# Substitutions in a nanobody against an SCP2 domain-containing protein

Target, an SCP2 domain-containing protein: MPADDANPATMEPREFALLVKNTPTSELRRMMRGEKRTAVLDELFARMPSVFRAERARGLEAVVHWNVGDRPDGGTDVYELVISGGRCAISARPDREPGLTLTLGAVDFLQLVTGNAHALALVMRGKMRTKGDLALTAKFPSLFDIPRAGRPAAGSA

Starting nanobody, numbered sequentially along the chain: QVQLQESGGGLVQAGGSLRLSCAASGNTDSILRMGWYRQAPGKERELVASITFRGATYYADSVKGRFTISRDNAKNTVYLQMNSLKPEDTAVYYCAAGDYSNGDYYGSWLGYFDYWGQGTQVTVSS

Backbone model:
Amino acid sequence: MPADDANPATMEPREFALLVKNTPTSELRRMMRGEKRTAVLDELFARMPSVFRAERARGLEAVVHWNVGDRPDGGTDVYELVISGGRCAISARPDREPGLTLTLGAVDFLQLVTGNAHALALVMRGKMRTKGDLALTAKFPSLFDIPRAGRPAAGSA
Amino acid sequence: QVQLQESGGGLVQAGGSLRLSCAASGNTDSILRMGWYRQAPGKERELVASITFRGATYYADSVKGRFTISRDNAKNTVYLQMNSLKPEDTAVYYCAAGDYSNGDYYGSWLGYFDYWGQGTQVTVSS
């Protein structure tokens, strides 16, 4: 399946992860600069709570902003994730003051949320910038169980 | 809770147009996708069109090029502009919305909606 025909809303999460793994970076960038960007980002963020590990977030109240770059105009799209009451949800509008802001390009975001890259490696390589609460920053990756591309799923998405 | 109120249904001749509206109220900040379903007598309910909170759209093949979904963020309202109507478009049209806040896994979120309106009848006469 060509990358510009891919839609995570109609694909199994593991199939999308393999597509991202096997697609050249230049083609992924073209997809994320085109008309499919918003549909792809909206689906991936909407699915993010499904891999949330509530048992590791007992008592945690947090607002996280994801600034996703690689827009044709040089800007970012902001997605707001709220952790409250043992639940994780994406807000329709990113109106809350964040305790943590994560900034990365759209291709690096695809690699991260499909298990094709590690958050710490992205930070150490200067591909993802973090700003905010140090304790939350350190804890945040452990709050999600992202399935790995190319491995049998222990559970889906 | 989210409540959905449809309007704009009615009787129209084939080739005509109608505009459906759906106003959302309640906890609307949580809505990530809104859409329109239709159900003709004796048929299963089918997804006609949907729009995400950032404006990404989906259309069923049977309505592409004839129907347009849009939204007014300030009014928490979505619209379905239906042009070039055919007798086979006759159905009860339902507004639907999804908030996805509980994080449950689902295979395709295009068809996952938590809240439903009561429906509005569209009848296209030949």

All structures and binding outcomes here are computed predictions, not assay results.

## Design 1

Y106F removed the hydroxyl from a CDR3 tyrosine with no steady target contact. The design greatly underperformed the starting nanobody in silico, so that remained the reference. No reliable pose emerged, a result the contacts do not explain.

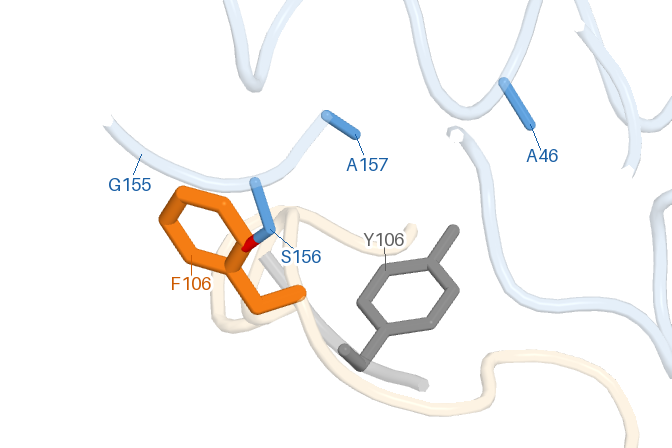
Y106F overlaid on the reference pose near target A46 and G155–A157, with the old side chain gray, the new one orange and target residues blue. Only one of the repeated predictions is pictured each time, with dashes for its possible hydrogen bonds; the text counts only contacts that most of the models share.

## Design 2

I31Q in CDR1 and L110T in CDR3 made two hydrophobic positions polar. I31 had grazed target A92, and L110 target A9 and T10. The calculation strongly disfavored the pair, which was dropped. Without a dependable pose, neither substitution could be singled out.

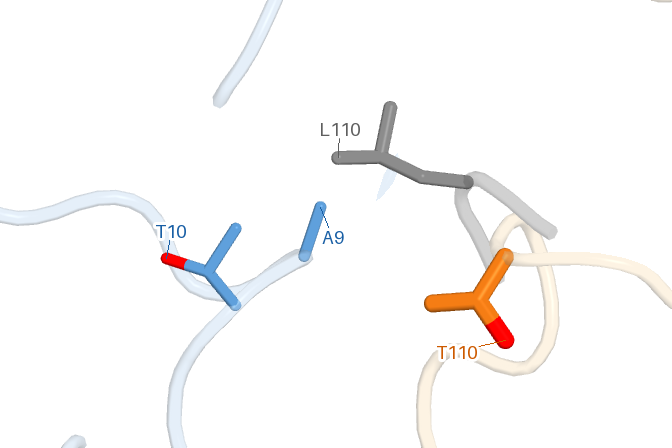
L110T overlaid on the reference pose beside target A9 and T10.

## Design 3

S101T added a methyl group to a CDR3 serine that lacked steady target contact. The modelled interaction got weaker, and serine stayed. The pose was uncertain, leaving the cause unclear.

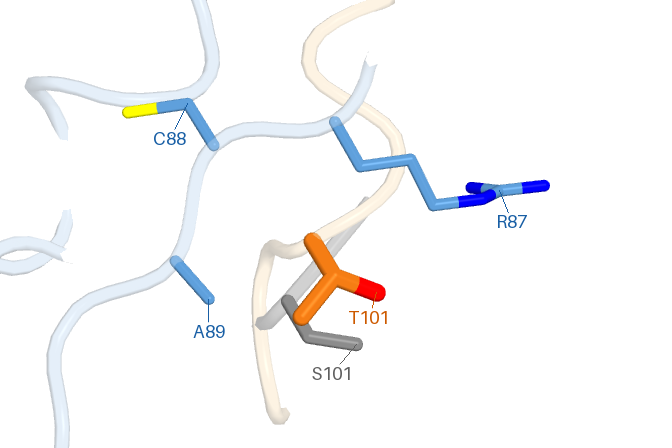
S101T near target R87, C88 and A89.

## Design 4

S30N replaced a CDR1 serine that had no consistent partner on the target. This design outperformed the reference in silico and took its place. N30 hydrogen-bonded to the backbone of target I90, probably because the longer amide could reach that strand. Elsewhere, binder Y106 gained packing on target A153, while binder W109 lost packing on target E43.

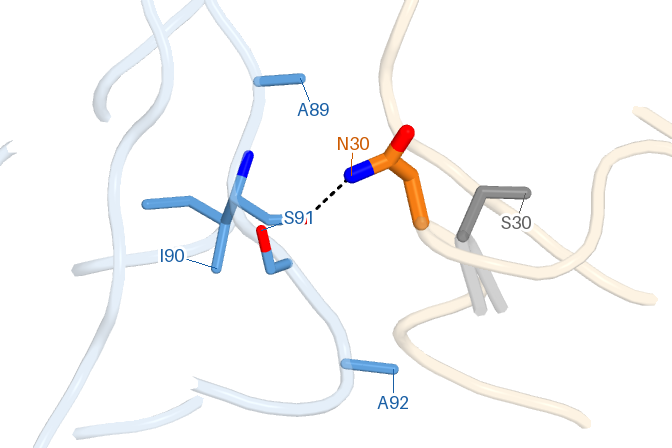
S30N beside target A89–A92.

## Design 5

N30S removed the amide bonded to target I90, while G103D put an acid on a CDR3 glycine that brushed target S50. The modelled interaction became much weaker, and the reference held. No credible pose was found. Since the starting nanobody had docked with S30, the added bulk or charge of D103 probably contributed.

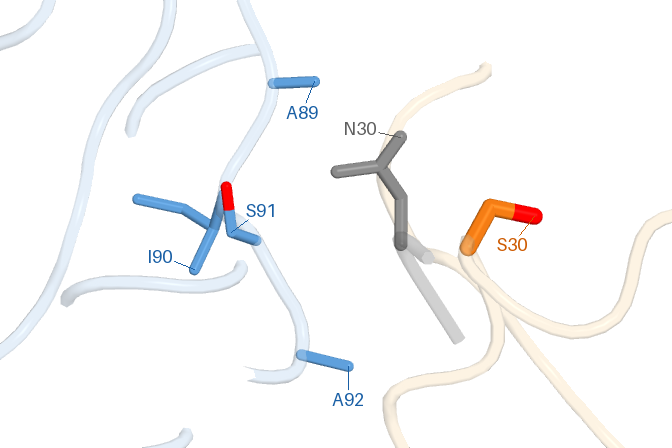
N30S beside target A89–A92.

## Design 6

T52D altered a CDR2 threonine that hydrogen-bonded to and packed against target D42. It came with Y112F, at a CDR3 position without steady contact. Heavily disfavored by the calculation, both were discarded. The pose was unresolved; repulsion between binder D52 and target D42 is plausible, though Y112F was not tested separately.

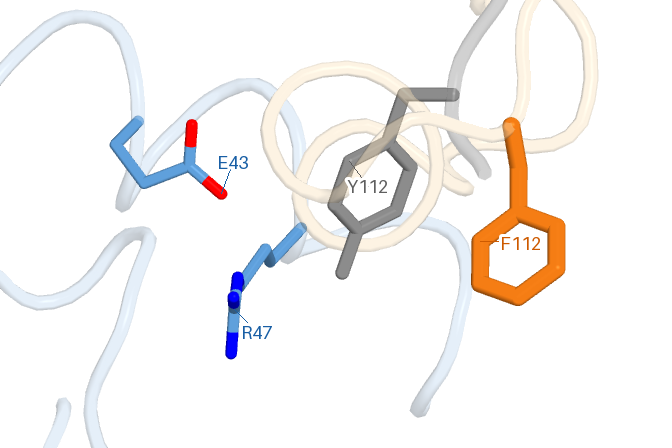
Y112F overlaid on the reference pose near target E43 and R47.

## Design 7

L32N, F53Y and W109G touched all three CDRs. L32 had packed on target A46 and I90, and F53 on target D42, Y79 and A92, while W109 lightly touched target A9 and E43. The design underperformed badly in silico and was set aside. It had no reliable pose. Lost hydrophobic surface may have been the cost, but the three effects could not be separated.

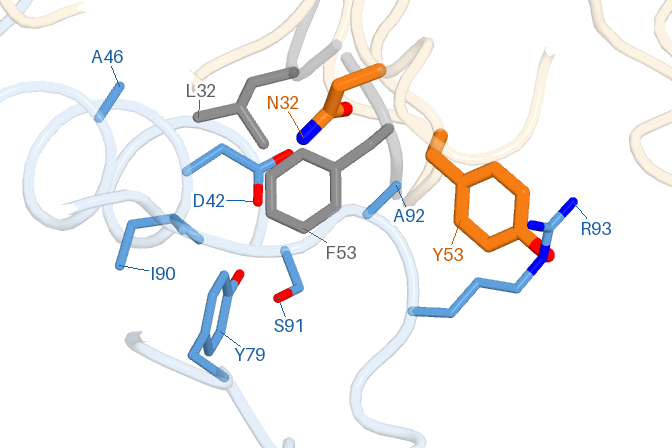
F53Y and L32N among target D42, A46, Y79, I90 and A92.

## Design 8

S101T was paired with D104Y, both at CDR3 positions without steady target contact. The modelled interaction got stronger, making this the reference. T101 hydrogen-bonded to target R87 and packed on target A89. Y104 only skimmed target S50, on which binder Y105 stopped packing. S101T alone had been disfavored, which suggests help from D104Y or the changed background containing N30.

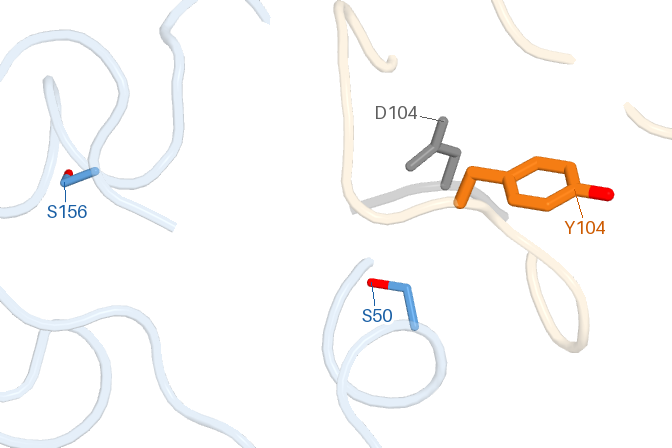
D104Y near target S50 and S156.

## Design 9

T52R placed a long, positive side chain where threonine bonded to and packed on target D42. The calculation disfavored it sharply, so T52 was kept. Despite the complementary charge, no trustworthy pose appeared. Together with design 6, this suggested that the site suits a small, neutral hydrogen-bonding group.

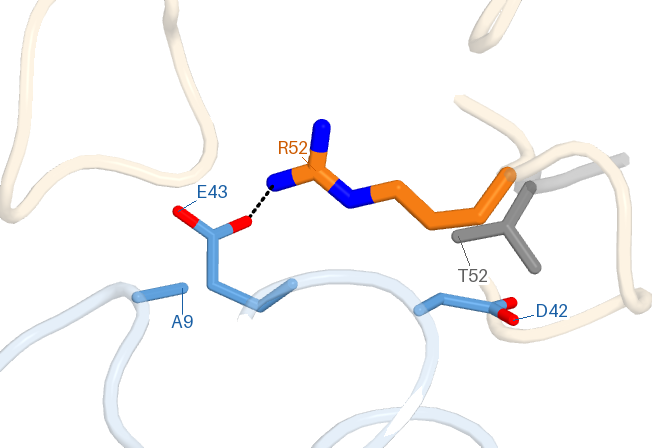
T52R near target A9, D42 and E43.

## Design 10

T101S shrank the residue contacting target R87 and A89, and G107R enlarged a CDR3 glycine that grazed target E12. The pair was favored by the calculation and became the reference. S101 kept the packing on A89 but not the bond to R87. R107 formed a salt bridge with target E12, a plausible but unisolated source of the gain.

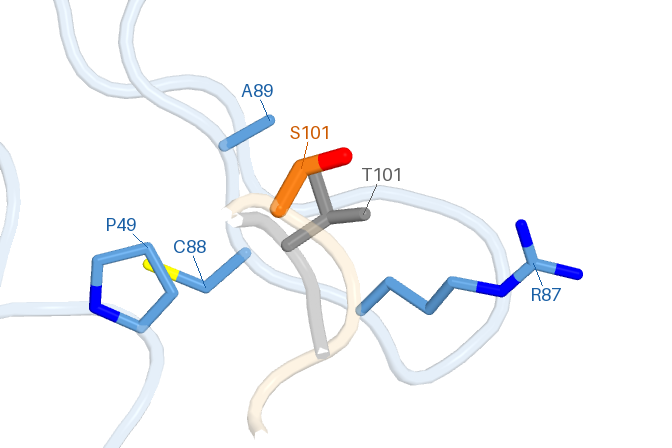
T101S near target P49 and R87–A89.

## Design 11

Y100G deleted a CDR3 ring lightly touching target A46 and P49, while Y104F removed the hydroxyl from a ring brushing target S50. The modelled interaction weakened greatly, and neither was retained.

G100 still grazed P49, and F104 packed on target R47. Binder R54 gained a salt bridge to target D42, and W109 gained packing on target A9. However, binder S101, Y105 and R107 lost their packing or salt bridge with target A89, P13 and E12, respectively, suggesting that CDR3 had been unsettled.

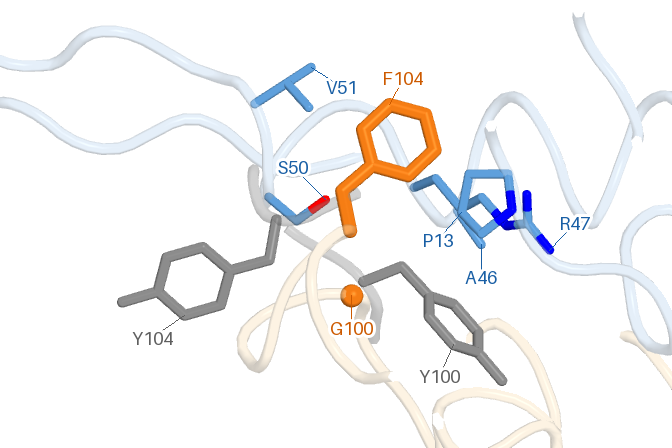
Y104F and Y100G near target A46, R47 and S50, with the old binder overlaid on the new pose.

## Design 12

S101T changed the serine packed on target A89, and Y106L replaced a tyrosine without steady contact. This design underperformed in silico, leaving the reference in place. T101 still packed on A89 and L106 found no lasting partner, so the contacts offered no explanation.

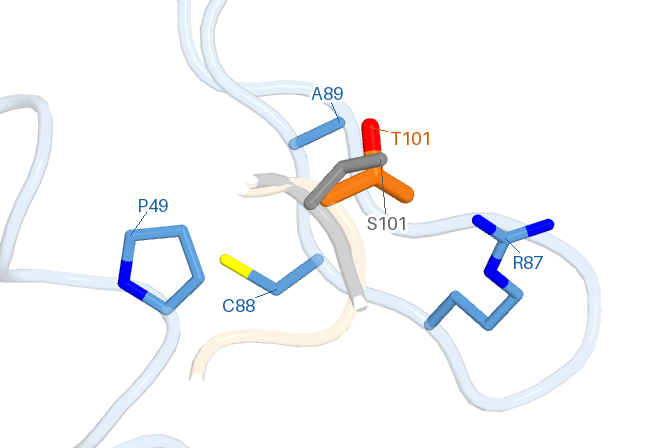
S101T near target P49 and R87–A89.

## Design 13

R54S and A56S both fell in CDR2. R54 had packed on target D42 and Y79 and hydrogen-bonded to the backbone of target V78; A56 had packed on target T38 and A39. A far weaker modelled interaction meant that both were dropped. The pose was unreliable. Serine probably lacked arginine's reach, and may also have suited alanine's small patch poorly.

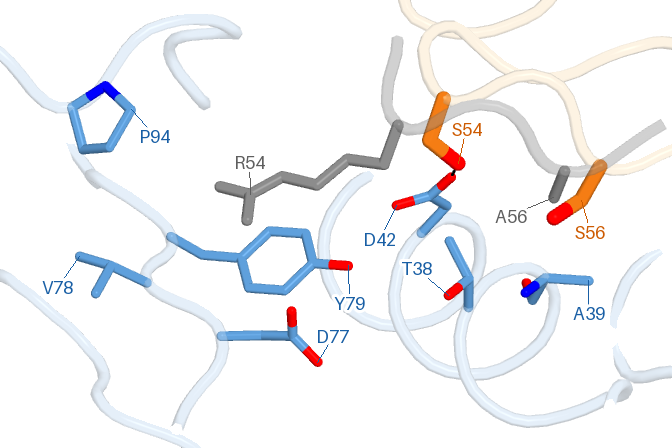
R54S and A56S near target T38, A39, D42, V78 and Y79.

## Design 14

S101V removed the hydroxyl from the residue packed on target A89, and R107M removed the charge paired with target E12. The calculation strongly disfavored the combination, and the reference stood. No convincing pose remained. Losing the salt bridge or branching at position 101 could each have contributed.

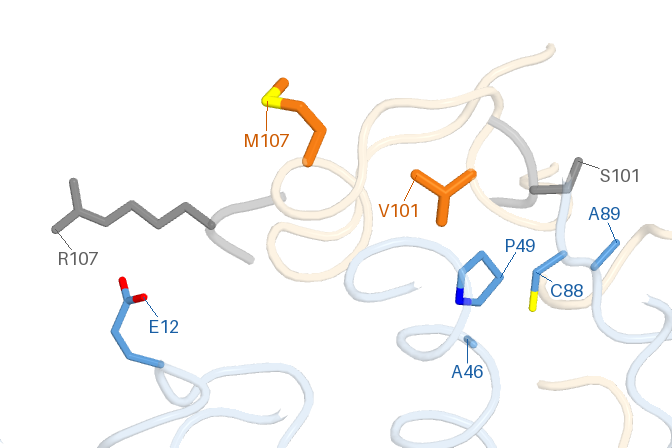
S101V and R107M overlaid on the reference pose near target E12, P49 and A89.

## Design 15

L32Y enlarged the leucine lying against target A46 and I90. W109K replaced a tryptophan that packed on target E43, A46, R47 and S50 and shared a backbone hydrogen bond with target A9. In silico, the design underperformed by a wide margin and was abandoned. Its pose was undetermined. Tyrosine may have crowded the leucine's site, and lysine could hardly replace the broad indole surface.

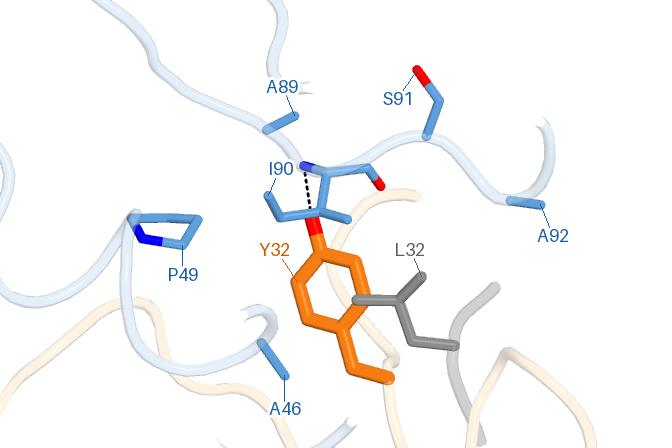
L32Y near target A46, P49 and I90.

## Design 16

Y105P, Y106L and R107G rewrote three consecutive CDR3 positions. Y105 had hydrogen-bonded to target E12 and packed on target P13, Y106 had no steady contact, and R107 had a salt bridge to E12. The modelled interaction got much stronger, and this became the reference.

P105 made no steady contact, L106 packed on target P13 and R47, and G107 skimmed target P8–M11. Binder N102 and the backbone of S101 gained hydrogen bonds to target R87, and Y104 gained one to the backbone of target E43. The salt bridge from binder R33 to target E43 was lost, as was packing by S101 on target A89 and by W109 on target R47. Rigid proline and flexible glycine may have reshaped the loop, giving leucine a contact it lacked in design 12, but no single substitution could be credited.

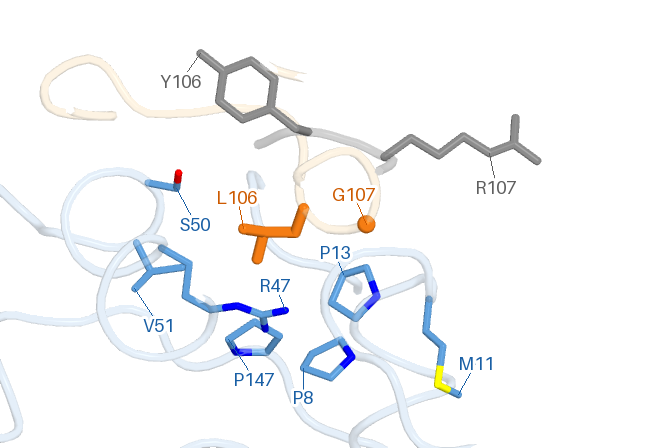
Y106L and R107G near target P8, M11, P13 and R47, with the old binder overlaid on the new pose.

## Design 17

Y100G, on its own, removed the ring that grazed target A46 and P49. It was strongly disfavored by the calculation, so Y100 stayed. The pose shifted, and G100 had no steady contact. Binder R33 regained its salt bridge to target E43, but N102 lost its bond to target R87, and Y104 lost bonds to target E43 and S50. As design 11 had hinted, Y100 probably supports the loop's shape.

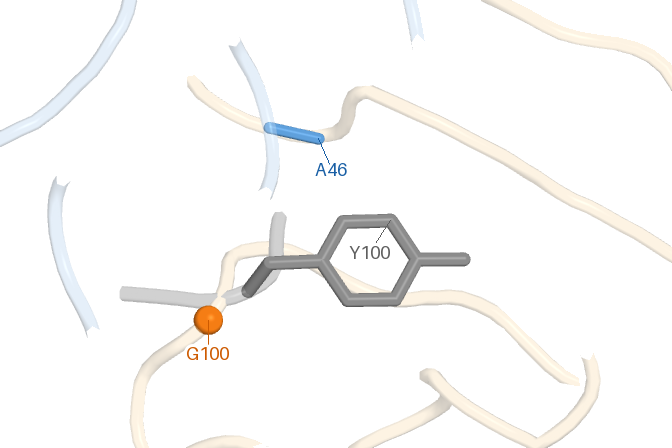
Y100G near target A46.

## What the predictions favor

Design 16 was the best overall, greatly outperforming the start in silico with a confidently predicted interface. Its net substitutions were S30N, D104Y, Y105P and Y106L.

Its sequence: QVQLQESGGGLVQAGGSLRLSCAASGNTDNILRMGWYRQAPGKERELVASITFRGATYYADSVKGRFTISRDNAKNTVYLQMNSLKPEDTAVYYCAAGDYSNGYPLGSWLGYFDYWGQGTQVTVSS

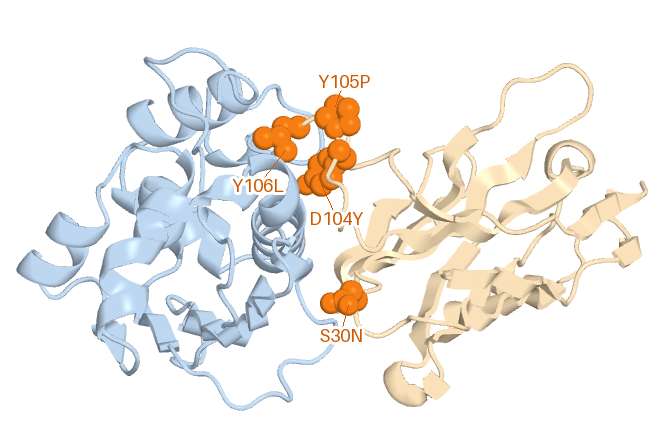
The final complex, with the target pale blue, the binder pale orange and side chains differing from the start as orange spheres.

In CDR1, the predictions favor an amide at position 30 to reach the backbone of target I90, and leucine at 32 against target A46 and I90. In CDR2, they favor small, neutral T52 at target D42, aromatic F53 and long R54 against target D42 and Y79, and compact A56 against target T38 and A39.

In CDR3, the favored arrangement places small, polar S101 and N102 at target R87. Y104 packs and hydrogen-bonds along the target helix from E43 to S50, while L106, flanked by proline and glycine, covers target P13 and R47. The large W109 ring spans target A9, D42, E43 and A46.

The calculations argue against charge at binder position 52 and glycine at 100, even though Y100 has little direct contact. Aspartate at 103 and replacements of L32, F53, R54, A56 or W109 also look risky, although these were tested only in combinations. A salt bridge to target E12 appears dispensable when CDR3 fits well as a whole.